# Mutating a minibinder against a DUF1842 domain

A proline, with its rigid ring and no backbone hydrogen to donate, sits between a threonine and a cysteine in one loop of the target, a bacterial DUF1842 domain-containing protein. All structures and binding effects described here are inferred by computation, not observed.

Target sequence: MELLRKATARYRDINVALSEGWVQATPCVSGPMLGAMGIHFTLPGRIGDGQLKADEPELLIYEPIGNGKYRLVGVEYVVLKDEWEQSNPNGGAPVLEGHLLNFVGEPNRYGLPAFYEIHVWAWRDNPLGTFADFNTRVSCEKQPLADGTS

Starting binder, 69 residues: NEKELEKKIEKLKKKWNKAWKKYFKAQKELKKNGSPEDEEEVEELEIQAFALIIKYIMAAKKLEKALNQ

The two are predicted to dock like this:
Amino acid sequence: MELLRKATARYRDINVALSEGWVQATPCVSGPMLGAMGIHFTLPGRIGDGQLKADEPELLIYEPIGNGKYRLVGVEYVVLKDEWEQSNPNGGAPVLEGHLLNFVGEPNRYGLPAFYEIHVWAWRDNPLGTFADFNTRVSCEKQPLADGTS
Amino acid sequence: NEKELEKKIEKLKKKWNKAWKKYFKAQKELKKNGSPEDEEEVEELEIQAFALIIKYIMAAKKLEKALNQ
């Protein structure tokens, strides 16, 4: 946790993330009754390298807070199953900081190859737990309209 | 081959931009009407946006591999 927070503290200013080449990968993703997953930003070179490093998350997670402003709330780690197995042929399923990553098999709702992922709410307390998929304290209600990203 | 991968990457970029436009239109309808059908469409477009950026990244990595052989 400390290594992750240290590595991502500068991204509390979203303009720092943008200047470093992070791009928005999703709109704000809400849950029906369990809060939200937030807005995911990715750095294109990190996904698909077959590696998981605690100080190099593949995604940053932001909450819209109104007036075009965003709050850093967490991160996500993602690795494709085949690339993980190529990099770790005898290692089994990935574990990060003592936590087993969630497996998303094929077929899946994304139309993607199988992958592993885990959310980490390092910047916003989650009553459901630090590694839960949704954070009840994160909301998509203040997401900008269509022109908010121009 | 490299040309086919380049075409796939450009096609994925176009699909991703189109999915975002559809998403914002669907979000306006959800805010206006609030129907269960609007909620389902917004959720599906959120999923499509994520899937498309991942597919783009995968295609870009395949092209990089091909150029290094």
């Amino acid at each position: 946790m400390e290594l992750l927070r240290k590595a991502t503290a500068r991204y509390r200013d979203i303009n720092v993330a943008l200047s470093e080449g992070w791009v928005q990968a999703t709109p704000c993703v809400s849950g029906p009754m369990l809060g939200a997953m937030g807005i995911h930003f990715t750095l294109p070179g990190r996904i698909g390298d077959g590696q998981l490093k605690a100080d190099e998350p593949e995604l940053l997670i932001y909450e819209p807070i109104g007036n075009g402003k965003y709050r850093l709330v967490g991160v996500e780690y993602v690795v494709l199953k085949d690339e993980w197995e190529q990099s770790n042929p005898n290692g089994g399923a990935p574990v990060l900081e003592g936590h087993l990553l969630n497996f998303v098999g094929e077929p899946n709702r994304y139309g993607l190859p199988a992958f592993y992922e885990i959310h980490v709410w390092a910047w916003r307390d989650n009553p459901l737990g630090t590694f839960a998929d949704f954070n009840t304290r994160v909301s998509c209600e203040k997401q900008p309209l269509a022109d908010g990203t121009s | 081959n490299e040309k086919e991968l380049e075409k796939k990457i450009e096609k994925l970029k176009k699909k991703w931009n189109k999915a975002w436009k559809k998403y914002f239109k669907a979000q306006k309808e959800l805010k206006k009407n609030g129907s269960p059908e609007d909620e389902e469409e917004v959720e599906e477009l959120e999923i499509q946006a994520f899937a498309l950026i991942i597919k783009y990244i995968m295609a870009a990595k395949k092209l990089e591999k091909a150029l290094n052989q």

The starting binder cannot be placed on the target with confidence. Each step mutates the working design, the best so far, and is judged against it.

## Step 1: p.Glu46Ile

Is binding to the target preserved in the p.Glu46Ile variant?

Prediction: Preserved and improved.

The binder now settles into a defined position, with Ile46, on helix 2, against target Pro27. A nonpolar side chain probably suits the proline ring better than a charged one. The mutation is kept.

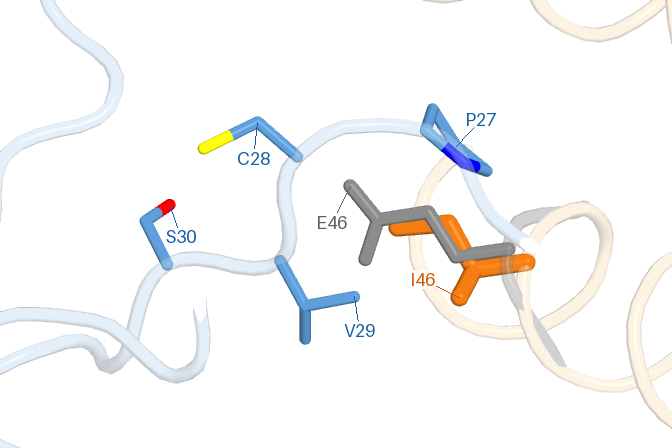
Binder p.Glu46Ile near target Pro27 and Val29, with the old side chain gray, the new one orange and target residues blue. Only one of the repeated predictions is pictured each time, with dashes for its possible hydrogen bonds; the discussion ignores those that don't recur across predictions.

## Step 2: p.Phe24Leu, p.Glu43Ala, p.Phe50Val

Were the binder to carry these three mutations, how would it fare against the working design?

Prediction: Likely far worse.

Before the change, Phe24 on helix 1 touches target Ala146, while on helix 2 Glu43 pairs with target Arg109 and Phe50 covers target Thr26, Tyr110 and Leu112. Afterward, no reliable complex emerges. Lost bulk or lost charge could be responsible, and the set is dropped.

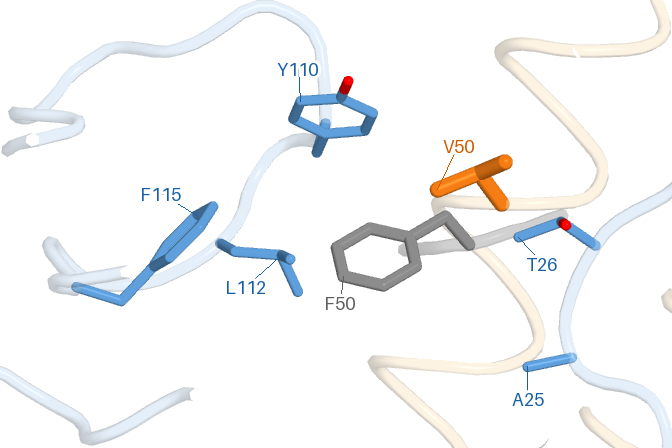
Binder p.Phe50Val near target Thr26, Tyr110 and Leu112.

## Step 3: p.Glu44Asp, p.Ile57Ala, p.Lys61Arg

Is the effect of these helix 2 mutations on affinity enhancing, neutral or detrimental?

Prediction: Detrimental.

The shorter Asp44 gives up a salt bridge to target Arg109. Ala57 keeps target Ile47 but loses Pro44, and Arg61 shifts a hydrogen bond from the target's Ile47 backbone to Gly48. Reduced reach may be the cost. None is kept.

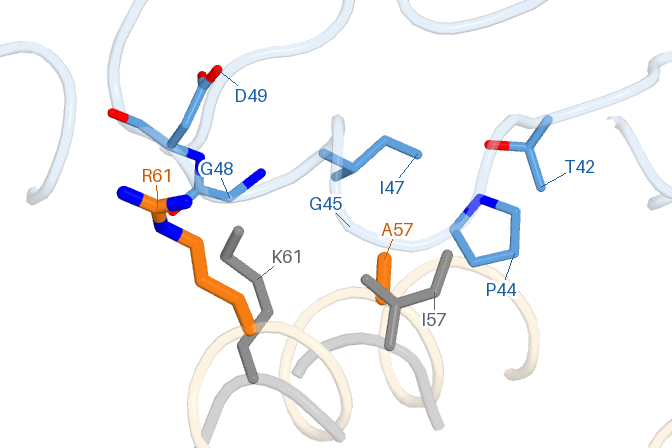
Binder p.Lys61Arg and p.Ile57Ala near target Pro44, Ile47 and Gly48.

## Step 4: p.Lys28Ala, p.Ala49Thr

How would binding shift if the binder took on this pair?

Prediction: It would probably strengthen.

Position 28, on helix 1, makes no lasting contact either way. On helix 2, Ala49 only grazes target Ala25, whereas the larger Thr49 rests against target Pro27. Covering more of that ring plausibly helps, though Thr49 is not tested alone. Both carry forward.

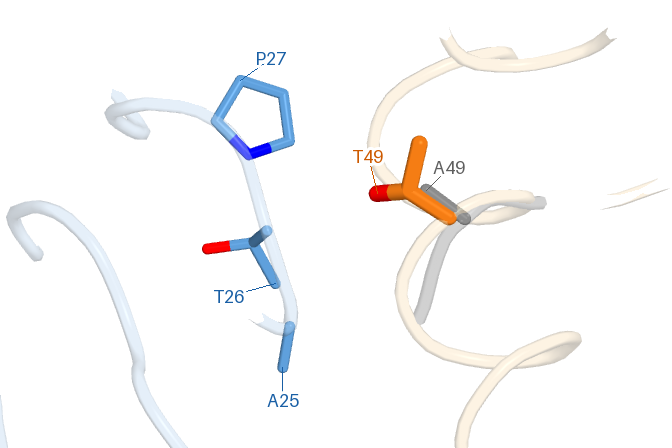
Binder p.Ala49Thr near target Ala25, Thr26 and Pro27.

## Step 5: p.Phe50Leu, p.Ile53His, p.Ile54Leu

Can you tell whether these helix 2 mutations damage the interface?

Prediction: Yes, binding likely suffers badly.

Leu50 loses target Leu112, and Leu54 loses target Ile47. His53 extends beyond target Ala25 to Val23 and hydrogen-bonds to Thr42, apparently without making up for the thinner hydrophobic packing. All are discarded.

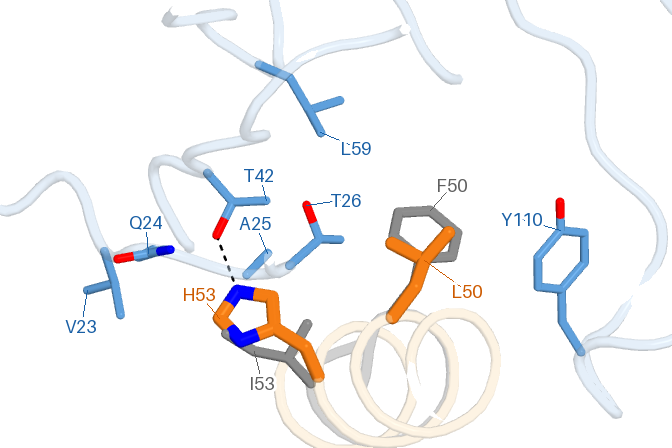
Binder p.Phe50Leu and p.Ile53His near target Ala25, Thr42 and Tyr110.

## Step 6: p.Ala28Glu, p.Phe50Gln, p.Ile53Leu

Is binding preserved in this variant?

Prediction: No, it is greatly reduced.

The binder's placement becomes uncertain. Position 28 has no steady partner to lose, but Ile53 contacts target Ala25, and Gln50 puts a polar amide where a ring meets target Tyr110 and Leu112. Every replacement of Phe50 so far accompanies a large predicted loss, though always alongside other mutations. The working design stands.

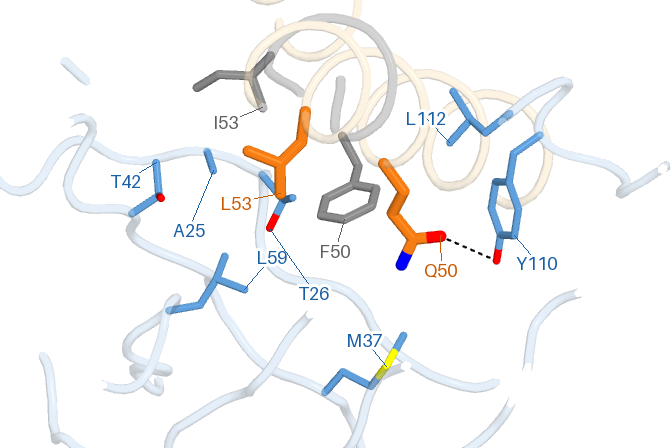
Binder p.Phe50Gln and p.Ile53Leu near target Ala25, Tyr110 and Leu112.

## Step 7: p.Ile57Ser

How would a binder carrying p.Ile57Ser compare with the working design?

Prediction: Likely worse.

Serine trades isoleucine's packing against target Pro44 and Ile47 for a hydrogen bond to the target's Gly45 backbone. Binder Lys61 also loses its bonds to the backbone of target Gly45 and Ile47. In this setting the exchange seems not to pay, and Ile57 stays.

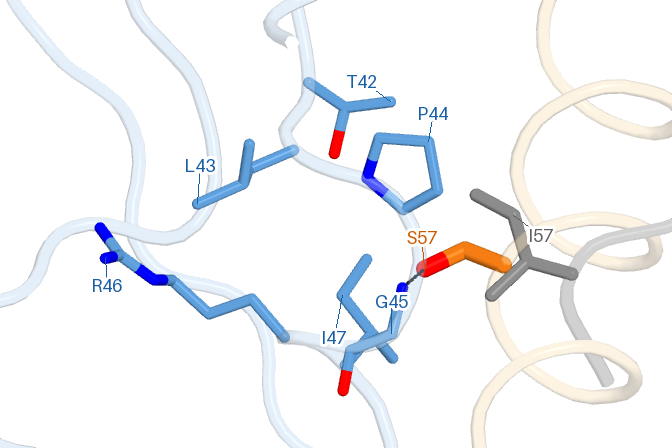
Binder p.Ile57Ser near target Pro44, Gly45 and Ile47.

## Step 8: p.Gln27Ala, p.Ala51Tyr

Would you class this pair as enhancing, neutral or detrimental to affinity?

Prediction: Strongly detrimental.

Gln27, on helix 1, only brushes target Gln143 and Leu145, while Ala51, on helix 2, lies against target Tyr110. The variant has no dependable binding position, perhaps because a tyrosine overfills the space at 51. Neither is retained.

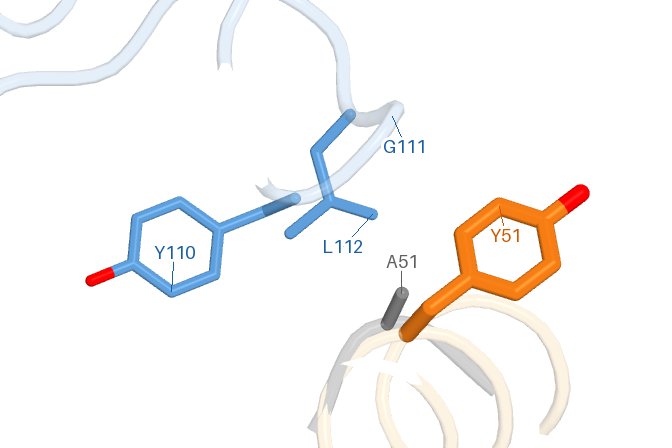
Binder p.Ala51Tyr near target Tyr110, Gly111 and Leu112.

## Step 9: p.Ile47Asp, p.Ala51Gly, p.Ala60Val

What would happen to binding with these three helix 2 mutations?

Prediction: It would probably strengthen.

Asp47 keeps isoleucine's contacts with target Arg109 and Tyr110 and adds a salt bridge to the arginine, as binder Glu43 loses its own. Gly51 only skims target Tyr110, possibly letting binder Lys55 form its new bond to the target's Gly111 backbone. Position 60 has no steady contact either way. Credit cannot be divided, and all three are kept.

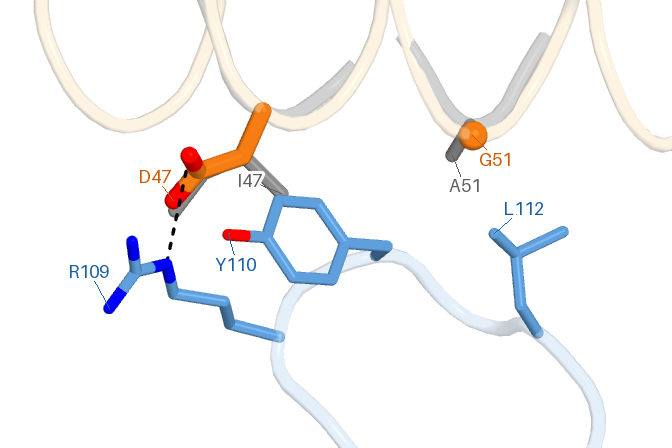
Binder p.Ile47Asp and p.Ala51Gly near target Arg109, Tyr110 and Leu112.

## Step 10: p.Ile46Ala, p.Ile54Thr, p.Met58Asp

Do these mutations damage the interface?

Prediction: Yes, binding likely suffers severely.

Three hydrophobic contacts along helix 2 change at once: Ile46 with target Pro27, Ile54 with target Ile47 and Leu112, and Met58 with target Leu80 and Pro113. Smaller or more polar replacements presumably cover these surfaces poorly, and the complex can no longer be modelled with confidence. The set is rejected.

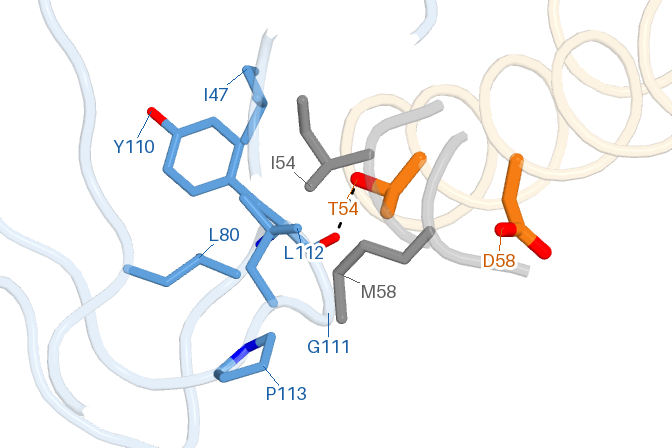
Binder p.Ile54Thr and p.Met58Asp near target Ile47, Leu80 and Leu112.

## Step 11: p.Ile46Val, p.Ile57Leu

Does binding survive these two conservative mutations intact?

Prediction: No, it is reduced.

Val46 keeps target Pro27 and adds Val29. Leu57 keeps target Pro44 but loses Ile47, whose backbone also loses its bond from binder Lys61. Side-chain shape may matter even when hydrophobic character is unchanged. Both isoleucines stay.

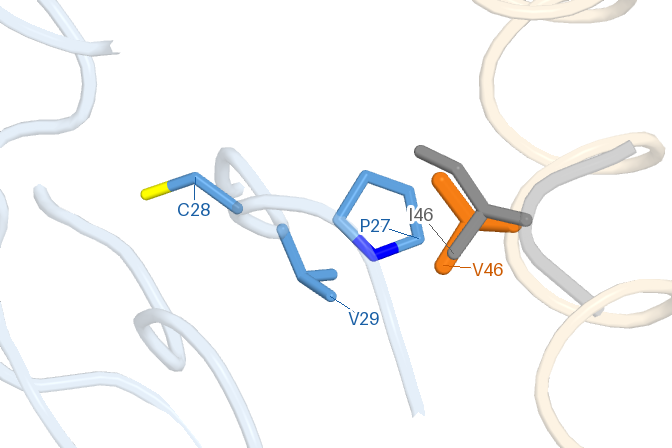
Binder p.Ile46Val near target Pro27, Cys28 and Val29.

## Step 12: p.Trp20Met

Were the binder to carry p.Trp20Met, how would it fare?

Prediction: Likely worse than the working design.

On helix 1, Trp20 spans target Gln24, Thr26 and Pro27, while the slimmer methionine reaches only Pro27. Binder Trp16 gains a bond to the target's Ala25 backbone, seemingly too little compensation here. The mutation is set aside.

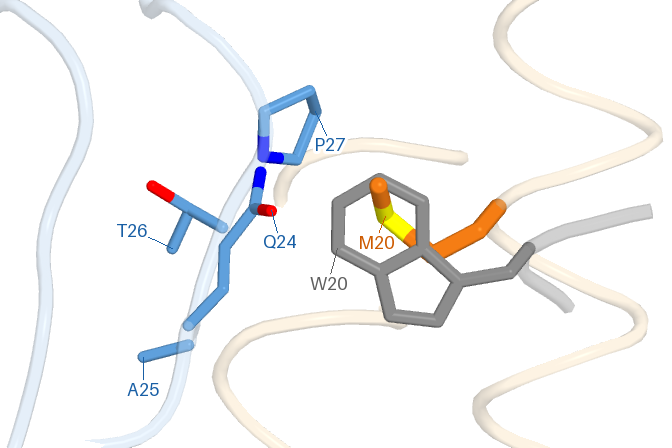
Binder p.Trp20Met near target Gln24, Thr26 and Pro27.

## Step 13: p.Trp20Met, p.Ile57Ser

Taken together, are these mutations enhancing, neutral or detrimental to affinity?

Prediction: Enhancing.

Met20 again touches only target Pro27, but binder Trp16 now lies against target Gln24 and Ala25 as well as bonding to the Ala25 backbone. Ser57 gives up target Pro44 and Ile47 and bonds to Gly45 through both its side chain and its backbone.

Each mutation alone is predicted to hurt, although p.Ile57Ser is tested on an earlier design. Shrinking both side chains may let the helices seat differently. The pair is kept.

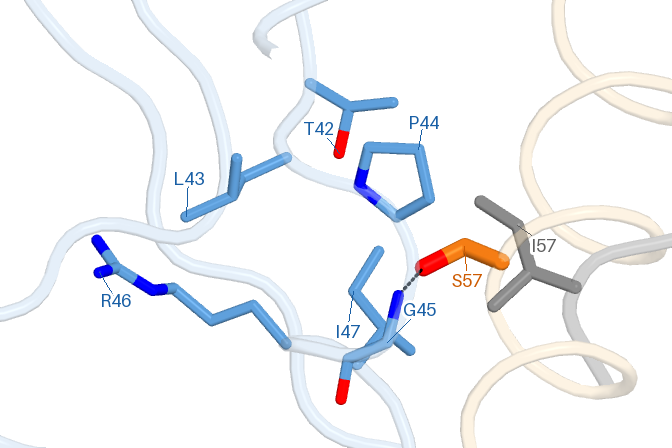
Binder p.Ile57Ser near target Pro44, Gly45 and Arg46.

## Step 14: p.Phe24Gln, p.Tyr56His, p.Met58Ile

How would binding shift with these three mutations?

Prediction: It would probably stay about the same.

Each new side chain keeps its predecessor's partner on the target: Gln24 meets Ala146, His56 meets Pro44 and Ile58 meets Leu80. These positions appear tolerant, but without a gain the working design is unchanged.

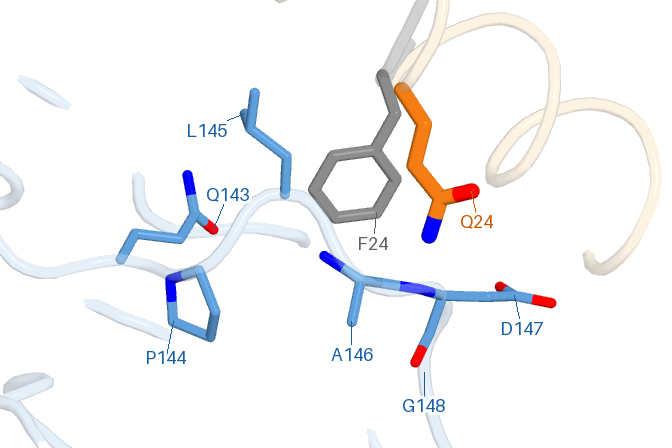
Binder p.Phe24Gln near target Leu145 and Ala146.

## Step 15: p.Trp16Ile, p.Lys55Gln

Would you expect this pair to damage the interface?

Prediction: Yes, binding likely suffers greatly.

Ile16, lacking tryptophan's ring and hydrogen-bond donor, loses target Gln24 and Ala25. The shorter Gln55 loses the bond to target Gly111 and only brushes Leu112. Each helix seems to lose an anchor, and both mutations are dropped.

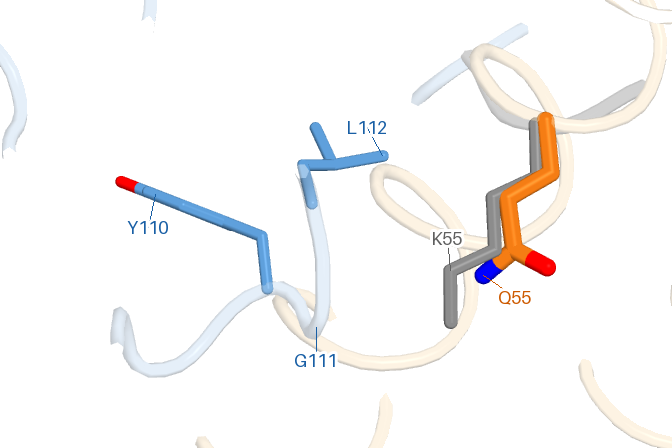
Binder p.Lys55Gln near target Tyr110, Gly111 and Leu112.

## Step 16: p.Phe24Gln, p.Gln27Tyr, p.Tyr56His

Is binding preserved in this triple variant?

Prediction: Preserved and improved.

Gln24 and His56 keep target Ala146 and Pro44, respectively. Where binder Gln27 has no steady contact, Tyr27 lays its ring against target Gln143 and Leu145, and binder Lys31 joins it on Leu145. Step 14 points to the tyrosine as the likely source of the gain, though that variant also changes Met58. All three carry forward.

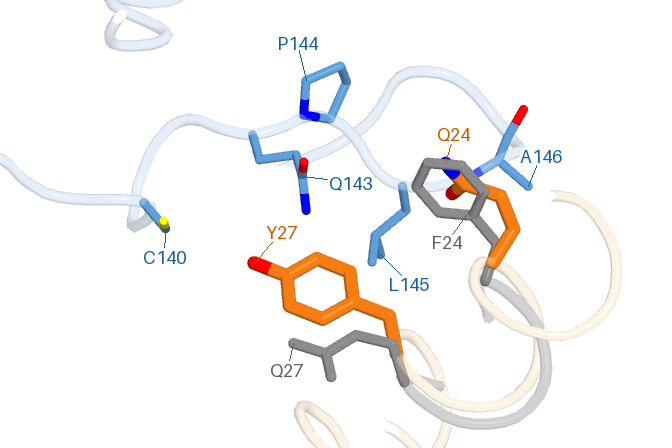
Binder p.Phe24Gln and p.Gln27Tyr near target Gln143, Leu145 and Ala146.

## Step 17: p.Tyr23Phe, p.Gly51Asn, p.Ile53Met

With these mutations, how would the binder compare with the working design?

Prediction: Likely far worse.

Phe23, on helix 1, still meets target Pro27 but lacks the hydroxyl that bonds to Gln143. Asn51 bonds to the target's Tyr110 backbone, while binder Lys55 loses target Gly111 and Leu112. Met53 reaches past target Ala25 to Thr42, Ile47 and Leu59. The lost hydrogen bonds may outweigh these additions, and none is kept.

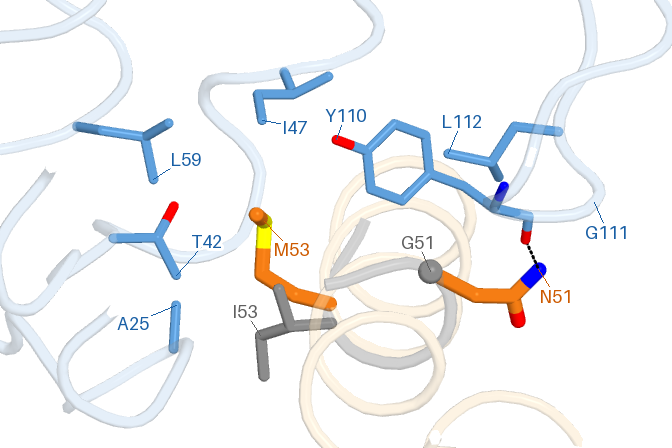
Binder p.Ile53Met and p.Gly51Asn near target Thr42, Leu59 and Tyr110.

## Step 18: p.Tyr23Ile, p.Tyr27Glu, p.Lys31Ile

Is this helix 1 set enhancing, neutral or detrimental to affinity?

Prediction: Strongly detrimental.

Ile23 keeps target Pro27 but cannot bond to Gln143. Glu27 loses target Leu145 and scarcely reaches Gln143, and Ile31 keeps target Leu145 but loses the Ser150 backbone bond. Binder Trp16 also lets go of target Gln24 and Ala25, suggesting a wider loosening of helix 1. The set is discarded.

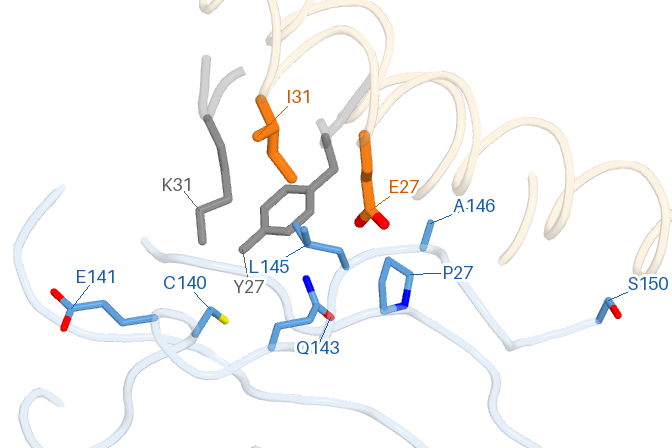
Binder p.Tyr27Glu and p.Lys31Ile near target Gln143, Leu145 and Ser150.

## The resulting design

The best design comes from step 16. It is predicted to bind far better than the start, with a confidently modelled interface.

Final binder: NEKELEKKIEKLKKKWNKAMKKYQKAYAELKKNGSPEDEEEVEELIDQTFGLIIKHSMAVKKLEKALNQ

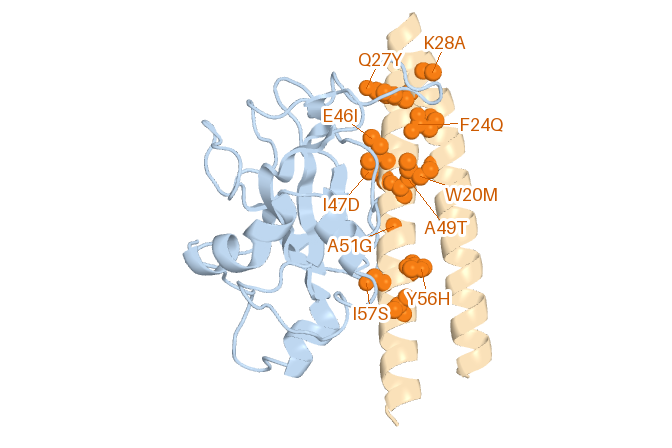
The final complex, with the target pale blue, the binder pale orange and side chains that differ from the start as orange spheres.

## What the target wants

The predictions favor nonpolar cover for target Pro27, supplied by binder Ile46 with Met20, Tyr23 and Thr49. They also favor an aromatic Phe50 against target Tyr110, Leu112 and Phe115, with isoleucines at 53 and 54 and a hydrophobic side chain at 58.

Around this core, the favored binder has Trp16 bonding to target Ala25, Tyr23 and Tyr27 at target Gln143, Asp47 paired with target Arg109, and Lys31 and Lys55 reaching the target's backbone. Ser57 and Met20 are favored only as a pair, while positions 24 and 56 appear tolerant.

The predictions argue against shrinking or adding polarity to the core, enlarging position 51, and removing the hydrogen-bond donors at 16, 23, 31 and 55. These warnings come from combined mutations, so they are firmer for each group than for any single residue.